A surface made mostly of loops poses an awkward chemical problem, because a binder must cover scattered nonpolar side chains while accommodating the polar backbone between them. The site studied here, on a bacterial phosphate propanoyltransferase, was of this kind. All structures and effects on binding were computed, not measured.

The target sequence was: MSHDNAHALHETAPAHRTDQPSRTVPIGVSNRHIHLSARDLDILFGPGYTLHILRPLSQPGQFAAEETVTVVGPKGAIHHVRILGPVRKETQIEISRTDAHTLGIDAPLRLSGDIAGTPGARVIGPQGELHLERGVIIAKRHIHFHPDDAERFGVRDHDVVRVAVGTSGERGLVFDDVIARVHPTFALDFHIDVDEANAAGVKTGDVGRVLLS

The starting design, a two-helix minibinder of 69 residues, was: MSEIEKELNKLERAVDKIFVLLMEALYEIKDKNEDSENFDEDLYYAIFMAIYNIYMILKERIEKLRKKQ

Predicted structure:
């Protein structure tokens, strides 16, 4: 009785249909970069300067600028640090732990925007320089969800999830401590830094899978 | 390269510049008003997404024209 029904259900299930919600997420690898306030953009590049788009990013309205800056710490400098636009309320530098060692900056893990009590750095542009008192972070790994995607995944803003990555390669792993962020201006993307990407053997455009806990 | 490719590059630069200026203007309005009781956050994000969607349509159209070359 049930044996035949179970077998028949197996055979009639469409192989190409995804009747359950997809839990795959594109991976975006973030190299070191800086976001600038309007004031700091003017200081580094001159009054009234407008950034030039090198390419759009996965998040609506975000772009990598053609312009770069030099970031200087106590132990070294990193040249050609990419500026991401548009301008923001406060200047923020996002680096990997490896970059932090190069600069000699003890940067904490933070979500973007959470810069109170963080270290600063010197930033050099073609028309001036900044001595930031704060704003250097290592970004916590996170997934941006549009609300429609969050509903499909069954996640809420600030949920902590796990993501399997690199499973078709030789360095597959599961990232724990992945923060879900939900906002109507977000597009689905799993953001990790270069150190994390190298550990998993993945690159931008590869796909991760959000695991049920 | 070709004259058509040079014109498409100029158009793309103009489209990019318009986008950056519009997003900067929209950001300035938000920055000045976000703490106001009258600030309509839903309207702000609707305008944000409208500007972004138009920009992406124009970028896609330019890329399609470039591929025809």
């Amino acid at each position: 009785m049930s044996h035949d029904n179970a077998h028949a259900l197996h055979e009639t299930a469409p192989a190409h249909r995804t009747d359950q919600p997809s839990r795959t997420v594109p991976i975006g690898v973030s190299n070191r970069h800086i976001h600038l306030s309007a004031r700091d953009l003017d200081i580094l590049f001159g009054p009234g300067y407008t950034l030039h788009i090198l390419r759009p990013l996965s998040q609506p309205g975000q772009f990598a600028a053609e312009e770069t800056v030099t970031v200087v710490g106590p132990k070294g400098a990193i040249h050609h640090v990419r500026i991401l636009g548009p301008v923001r309320k406060e200047t923020q530098i996002e680096i990997s732990r490896t970059d932090a060692h190069t600069l000699g900056i003890d940067a904490p893990l933070r979500l973007s925007g959470d810069i109170a009590g963080t270290p600063g750095a010197r930033v050099i542009g073609p028309q001036g320089e900044l001595h930031l008192e704060r704003g250097v972070i290592i970004a916590k790994r996170h997934i941006h969800f549009h609300p429609d995607d969050a509903e499909r995944f069954g996640v809420r803003d600030h949920d902590v999830v796990r993501v399997a990555v690199g499973t078709s390669g030789e360095r597959g792993l599961v990232f724990d401590d992945v923060i879900a962020r939900v906002h109507p201006t977000f597009a689905l993307d799993f953001h990790i830094d270069v150190d994390e990407a190298n550990a998993a053997g993945v690159k931008t455009g590869d796909v991760g899978r959000v695991l049920l806990s | 390269m070709s004259e058509i490719e040079k014109e498409l590059n100029k158009l793309e630069r103009a489209v990019d510049k318009i986008f950056v200026l519009l997003m900067e203007a929209l950001y300035e309005i938000k920055d000045k008003n976000e703490d106001s009781e009258n600030f309509d956050e839903d309207l702000y994000y609707a305008i944000f997404m409208a500007i972004y969607n138009i920009y992406m349509i124009l970028k896609e159209r330019i890329e399609k024209l470039r591929k025809k070359q």

Each trial mutated the parent, meaning the best design so far, and was compared with it.

Trial 1 changed arginine 13 to tyrosine, methionine 23 to glutamine and tyrosine 45 to phenylalanine. Arg13 had formed a salt bridge with target Glu66, Met23 had rested on target Pro86, and Tyr45 had touched target His183 and Thr185, hydrogen bonding to the histidine. The variant was a far poorer predicted binder. Tyr13 lay against target His52, Gln23 hydrogen bonded to the backbone of target Gly61, and Phe45 kept its neighbors without the hydrogen bond. Lost polar pairings and added polarity at position 23 could each have contributed.

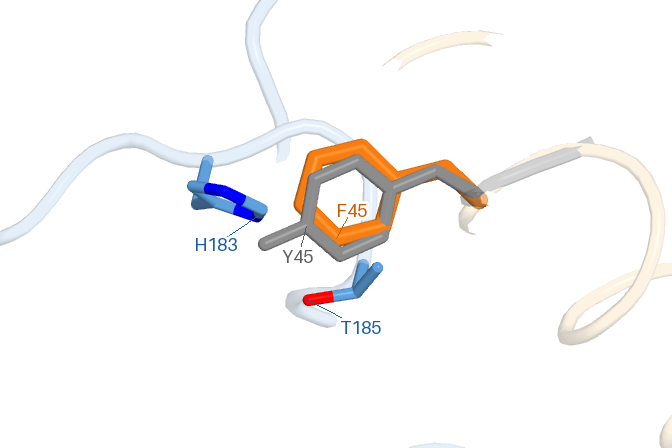
Tyrosine 45 to phenylalanine beside target His183 and Thr185, with the old side chain gray, the new one orange and target residues blue. Dashes in these pictures mark polar contacts in a single prediction; the text follows the consensus of the predictions, so the two can differ.

Trial 2 combined glutamate 24 to asparagine, tyrosine 27 to valine and tyrosine 45 to alanine. Glu24 had grazed target Thr50 and Val87, Tyr27 had lain along target Arg88 and Lys89, bonding to the latter's backbone, and Tyr45 had engaged target His183 and Thr185. The mutations were predicted to improve binding and were carried forward. Asn24 touched target Val87 and hydrogen bonded to its backbone, Val27 met target Val87 and Arg88, and Ala45 met target Pro184. Binder Glu41 took over the hydrogen bond to target His183. Smaller side chains may have let the helices settle more closely, although no single mutation could be credited.

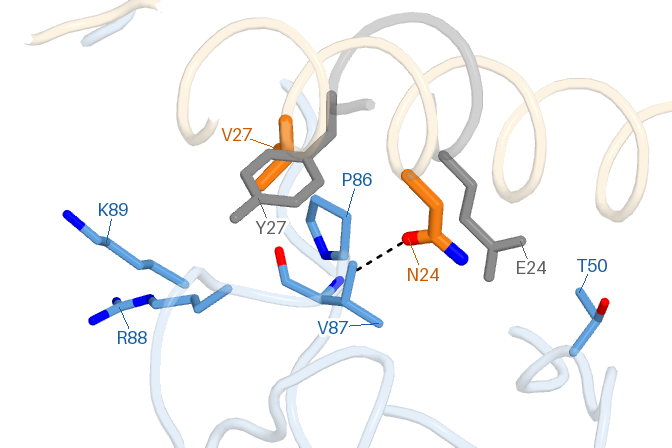
Tyrosine 27 to valine and glutamate 24 to asparagine, near target Val87, Arg88 and Lys89.

In trial 3, the mutations were leucine 21 to serine, aspartate 31 to alanine and glutamate 41 to leucine. The old residues had, respectively, brushed target Thr50, touched target Lys89 and hydrogen bonded to target His183. The set was computed to be neutral and was not kept. Ser21 made no lasting contact, Ala31 still reached the lysine, and Leu41 leaned on target His183 and Pro184, perhaps offsetting the lost hydrogen bond.

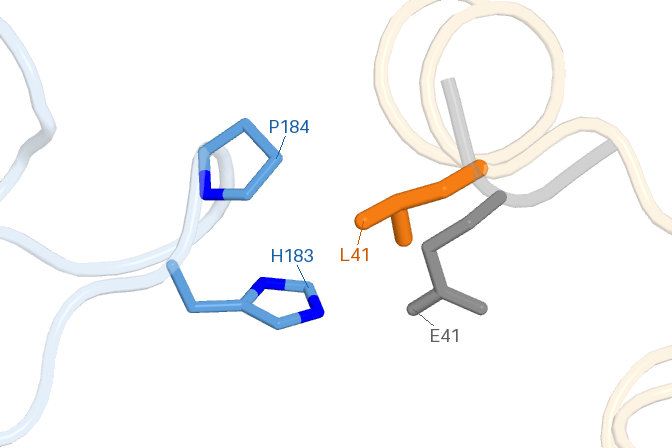
Glutamate 41 to leucine, with target His183 and Pro184.

Trial 4 changed methionine 49 to tyrosine, where the second helix met target Pro60 and Thr185. This was expected neither to help nor to hurt, and the parent stood. Tyr49 kept both contacts and added a hydrogen bond to the backbone of target Pro184, which may only have repaid the cost of displacing water.

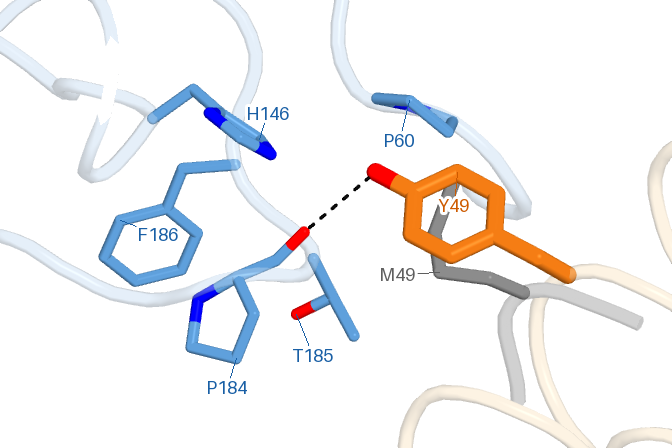
Methionine 49 to tyrosine, among target Pro60, Pro184 and Thr185.

Trial 5, tyrosine 52 to phenylalanine, removed the hydroxyl from a ring lying over target Pro60 and Gly61. Predicted binding stayed about the same, and tyrosine was retained. Phe52 covered the same residues, suggesting that the hydroxyl contributed little.

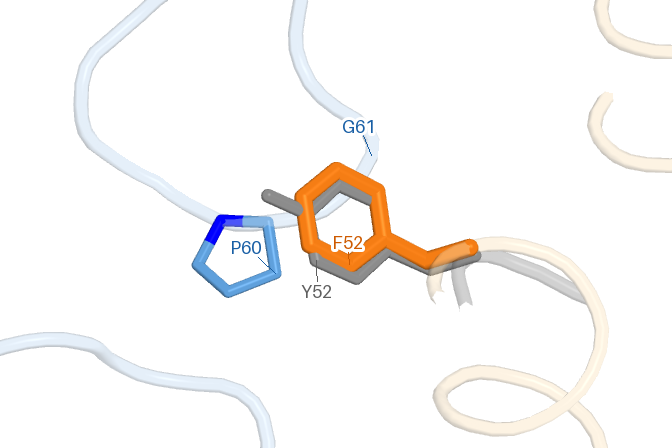
Tyrosine 52 to phenylalanine, over target Pro60 and Gly61.

Trial 6 returned to the contact with target Pro60 and Thr185, changing methionine 49 to leucine. The result was a comparable predicted binder and was set aside. Leu49 reached only the threonine, while binder Tyr55 regained a contact with target Ile53, possibly in compensation.

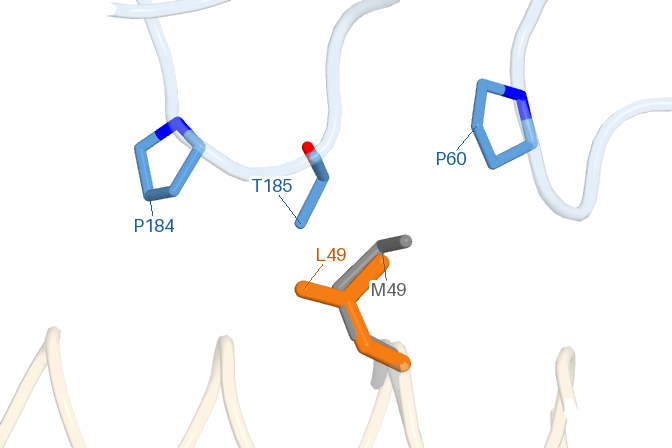
Methionine 49 to leucine, with target Pro60, Pro184 and Thr185.

Trial 7 changed aspartate 16 to asparagine, alanine 45 to aspartate and methionine 56 to lysine. Asp16 had touched target Ile53, Ala45 had touched target Pro184, and Met56 had no steady partner. The computed effect was negligible, leaving the parent in place. Asn16 kept its contact and Lys56 found none. Asp45 additionally reached target Thr185, but binder Glu41 lost its bond to target His183, so gain and loss may have canceled.

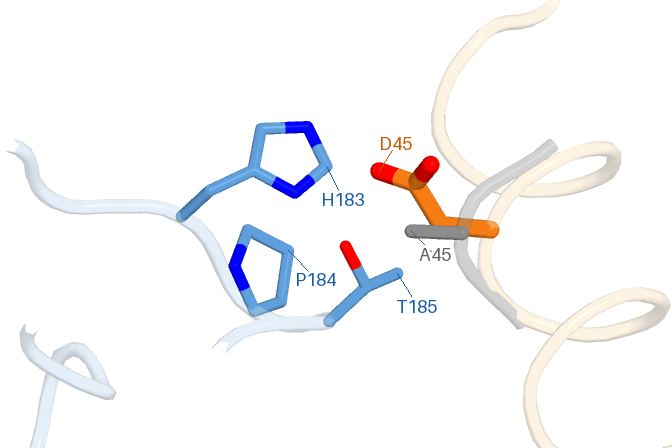
Alanine 45 to aspartate, near target His183, Pro184 and Thr185.

Trial 8, phenylalanine 48 to tryptophan, enlarged a ring on the second helix that had touched target Pro60, Gly61 and Thr185. The mutation was computed to be favorable and joined the parent. Trp48 lay against target Gly61, Pro86 and Thr185 and hydrogen bonded to the backbone of target Pro60. The indole probably suited this spot because it spanned three loops while offering an NH donor that phenylalanine lacks.

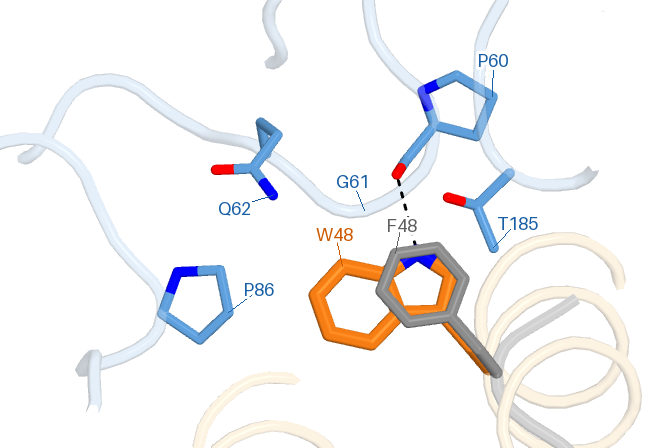
Phenylalanine 48 to tryptophan, among target Pro60, Gly61, Pro86 and Thr185.

Trial 9 combined methionine 23 to isoleucine, aspartate 31 to arginine and tryptophan 48 to threonine. Met23 had touched target Pro86, Asp31 had touched target Lys89, and Trp48 had bridged the three loops. Together the mutations were predicted to impair binding severely. Ile23 met target Gly61 and Pro86, Arg31 had no steady partner, and Thr48 touched only target Pro60, without a hydrogen bond. Binder Asn24 and Val27 also lost their packing against target Val87. Removal of the indole was a plausible cause, though branching at position 23 or a positive charge near the target lysine may have shared the blame.

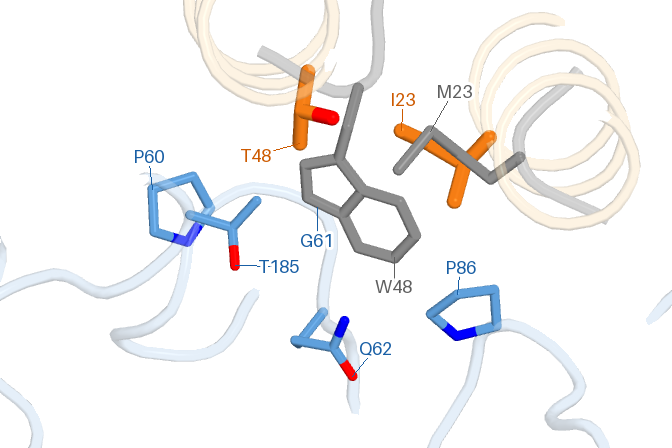
Tryptophan 48 to threonine and methionine 23 to isoleucine, with target Pro60, Gly61, Pro86 and Thr185.

Trial 10 changed phenylalanine 19 to serine, glutamate 41 to leucine and tryptophan 48 to glutamine. Phe19 had covered target Ile53 and Gly61, while Glu41 and Trp48 had hydrogen bonded to target His183 and Pro60, respectively. This set was expected to hurt and was discarded. Ser19 scarcely reached the isoleucine, and Leu41 rested on target His183 and Pro184. Gln48 bonded to the backbones of target Pro60 and Thr185 but missed Gly61 and Pro86. Hydrogen bonds apparently could not replace the aromatic surface lost at one or both positions.

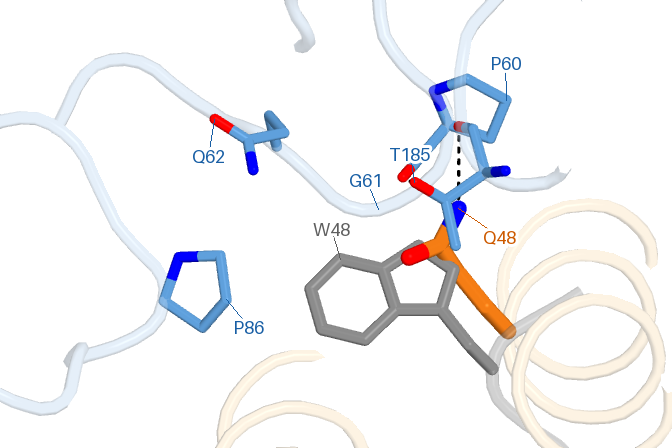
Tryptophan 48 to glutamine, among target Pro60, Gly61, Pro86 and Thr185.

In trial 11, methionine 23 to asparagine altered a side chain resting on target Pro86. The variant was a poorer predicted binder, so methionine stayed. Asn23 still touched the proline, and the contacts alone did not explain the decline. A short polar amide was presumably a worse match for the nonpolar ring.

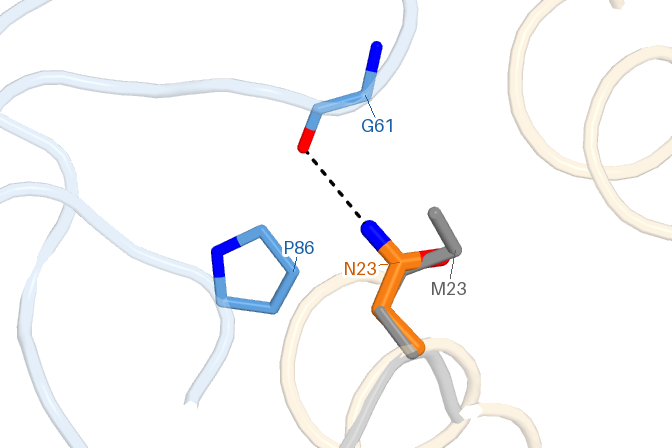
Methionine 23 to asparagine, beside target Gly61 and Pro86.

Trial 12, alanine 45 to tyrosine, restored the starting residue where alanine had touched target Pro184. The reversal was computed to be neutral and was not adopted. Tyr45 lay against target His183 and Thr185 without its original hydrogen bond. This tolerance hinted that the gain in trial 2 owed more to positions 24 and 27, although the parent had since changed.

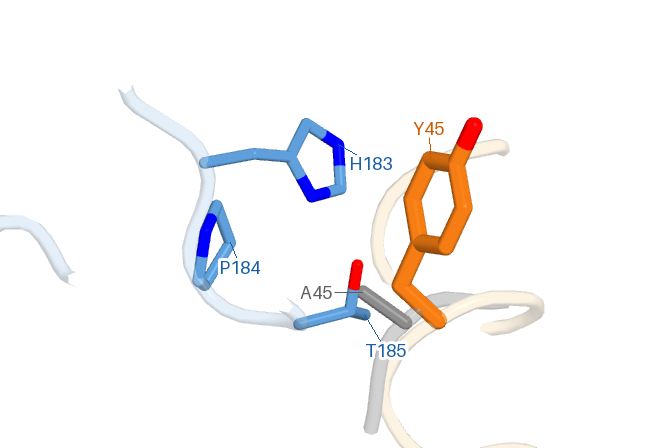
Alanine 45 to tyrosine, with target His183, Pro184 and Thr185.

Trial 13 changed lysine 17 to arginine at a position that only skimmed target Thr50. Predicted binding hardly moved, and the parent remained. Arg17 kept the same charge and marginal contact, which probably explained the indifference.

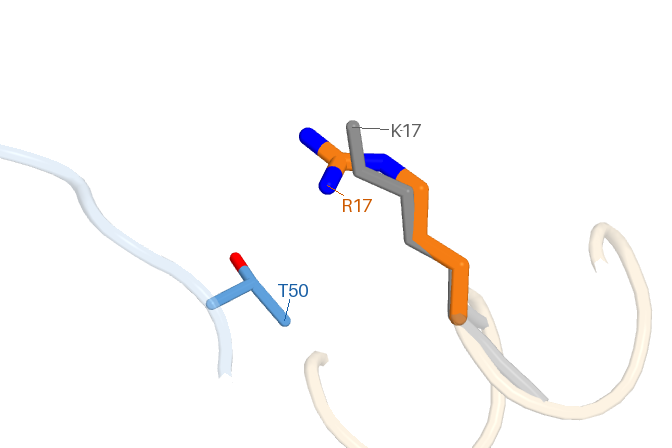
Lysine 17 to arginine, near target Thr50.

Trial 14, lysine 68 to glutamine, concerned a residue near the binder's C-terminus with no stable target contact. It was expected to make no appreciable difference and was dropped. Gln68 likewise lay outside the interface.

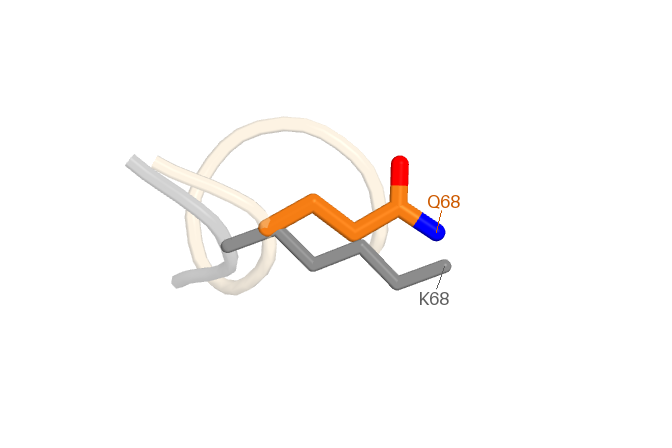
Lysine 68 to glutamine, with no target residue close enough to draw.

In trial 15, isoleucine 47 to valine shortened another residue without a steady target partner. The variant was an equivalent predicted binder and was not pursued. Val47 also made no lasting contact, presumably because the helix turned it away from the surface engaged by neighboring Trp48.

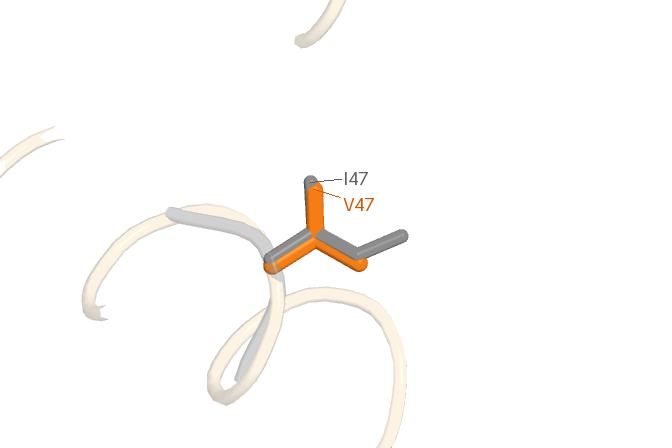
Isoleucine 47 to valine, with no target residue within drawing range.

Trial 16 changed glutamate 34 to lysine in the binder's loop, where the glutamate had formed a salt bridge with target Lys89. The charge reversal was computed to be roughly neutral, and glutamate was kept. Lys34 placed a like charge near the target lysine, so water may have screened attraction and repulsion alike.

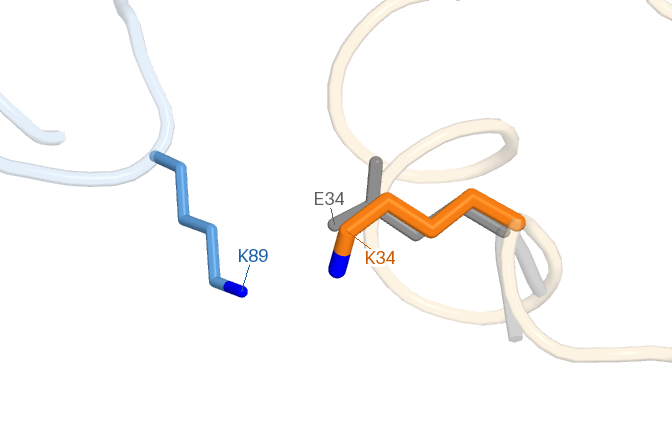
Glutamate 34 to lysine, beside target Lys89.

Trial 17 combined glutamate 5 to methionine, tyrosine 52 to serine and lysine 67 to arginine. Only Tyr52 had steadily touched the target, at Pro60 and Gly61. Binding was predicted to be essentially unchanged, and the parent stood. Met5 and Arg67 stayed unengaged, whereas Ser52 touched the proline and hydrogen bonded to the glycine backbone. That bond, with new contacts from binder Val27 and Met56 to target Pro86 and Pro56, may have compensated for the missing ring.

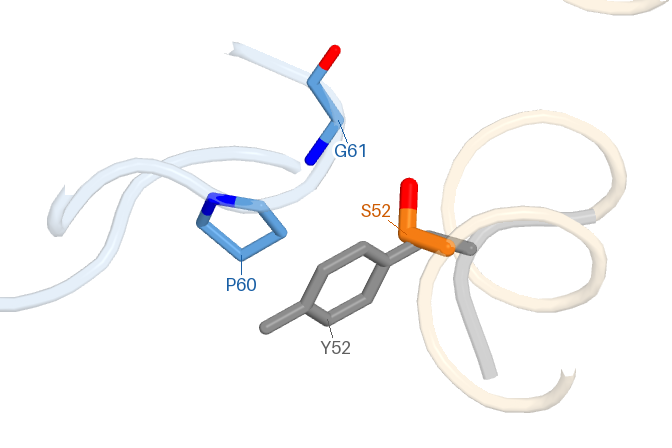
Tyrosine 52 to serine, with target Pro60 and Gly61.

The best design came from trial 8. It carried glutamate 24 to asparagine, tyrosine 27 to valine, tyrosine 45 to alanine and phenylalanine 48 to tryptophan, and it was a far better predicted binder than the start, with a confidently modeled interface.

Its sequence was: MSEIEKELNKLERAVDKIFVLLMNALVEIKDKNEDSENFDEDLYAAIWMAIYNIYMILKERIEKLRKKQ

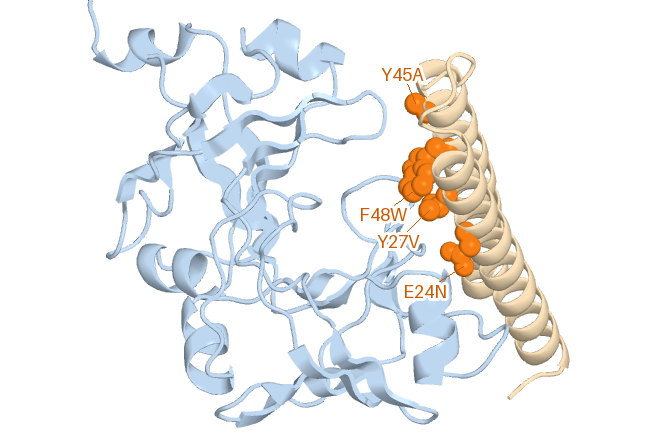
The final complex, with the target pale blue, the binder pale orange and side chains that differ from the start as orange spheres.

Overall, the predictions favored nonpolar coverage of the target's loops, supported by hydrogen bonds to their backbone. The clearest preferences were tryptophan at binder position 48, spanning target Gly61, Pro86 and Thr185, and methionine at position 23 against target Pro86. Binder Asn24 and Val27, selected together, fitted around target Val87, while binder Phe19 and Val20 covered target Ile53, though none of these was tested alone. Binder positions 34, 45, 49 and 52 tolerated varied chemistry. The predictions argued against a polar residue at position 23 and, on the evidence of combined mutations, against small or polar replacements for the aromatic residues at positions 19 and 48.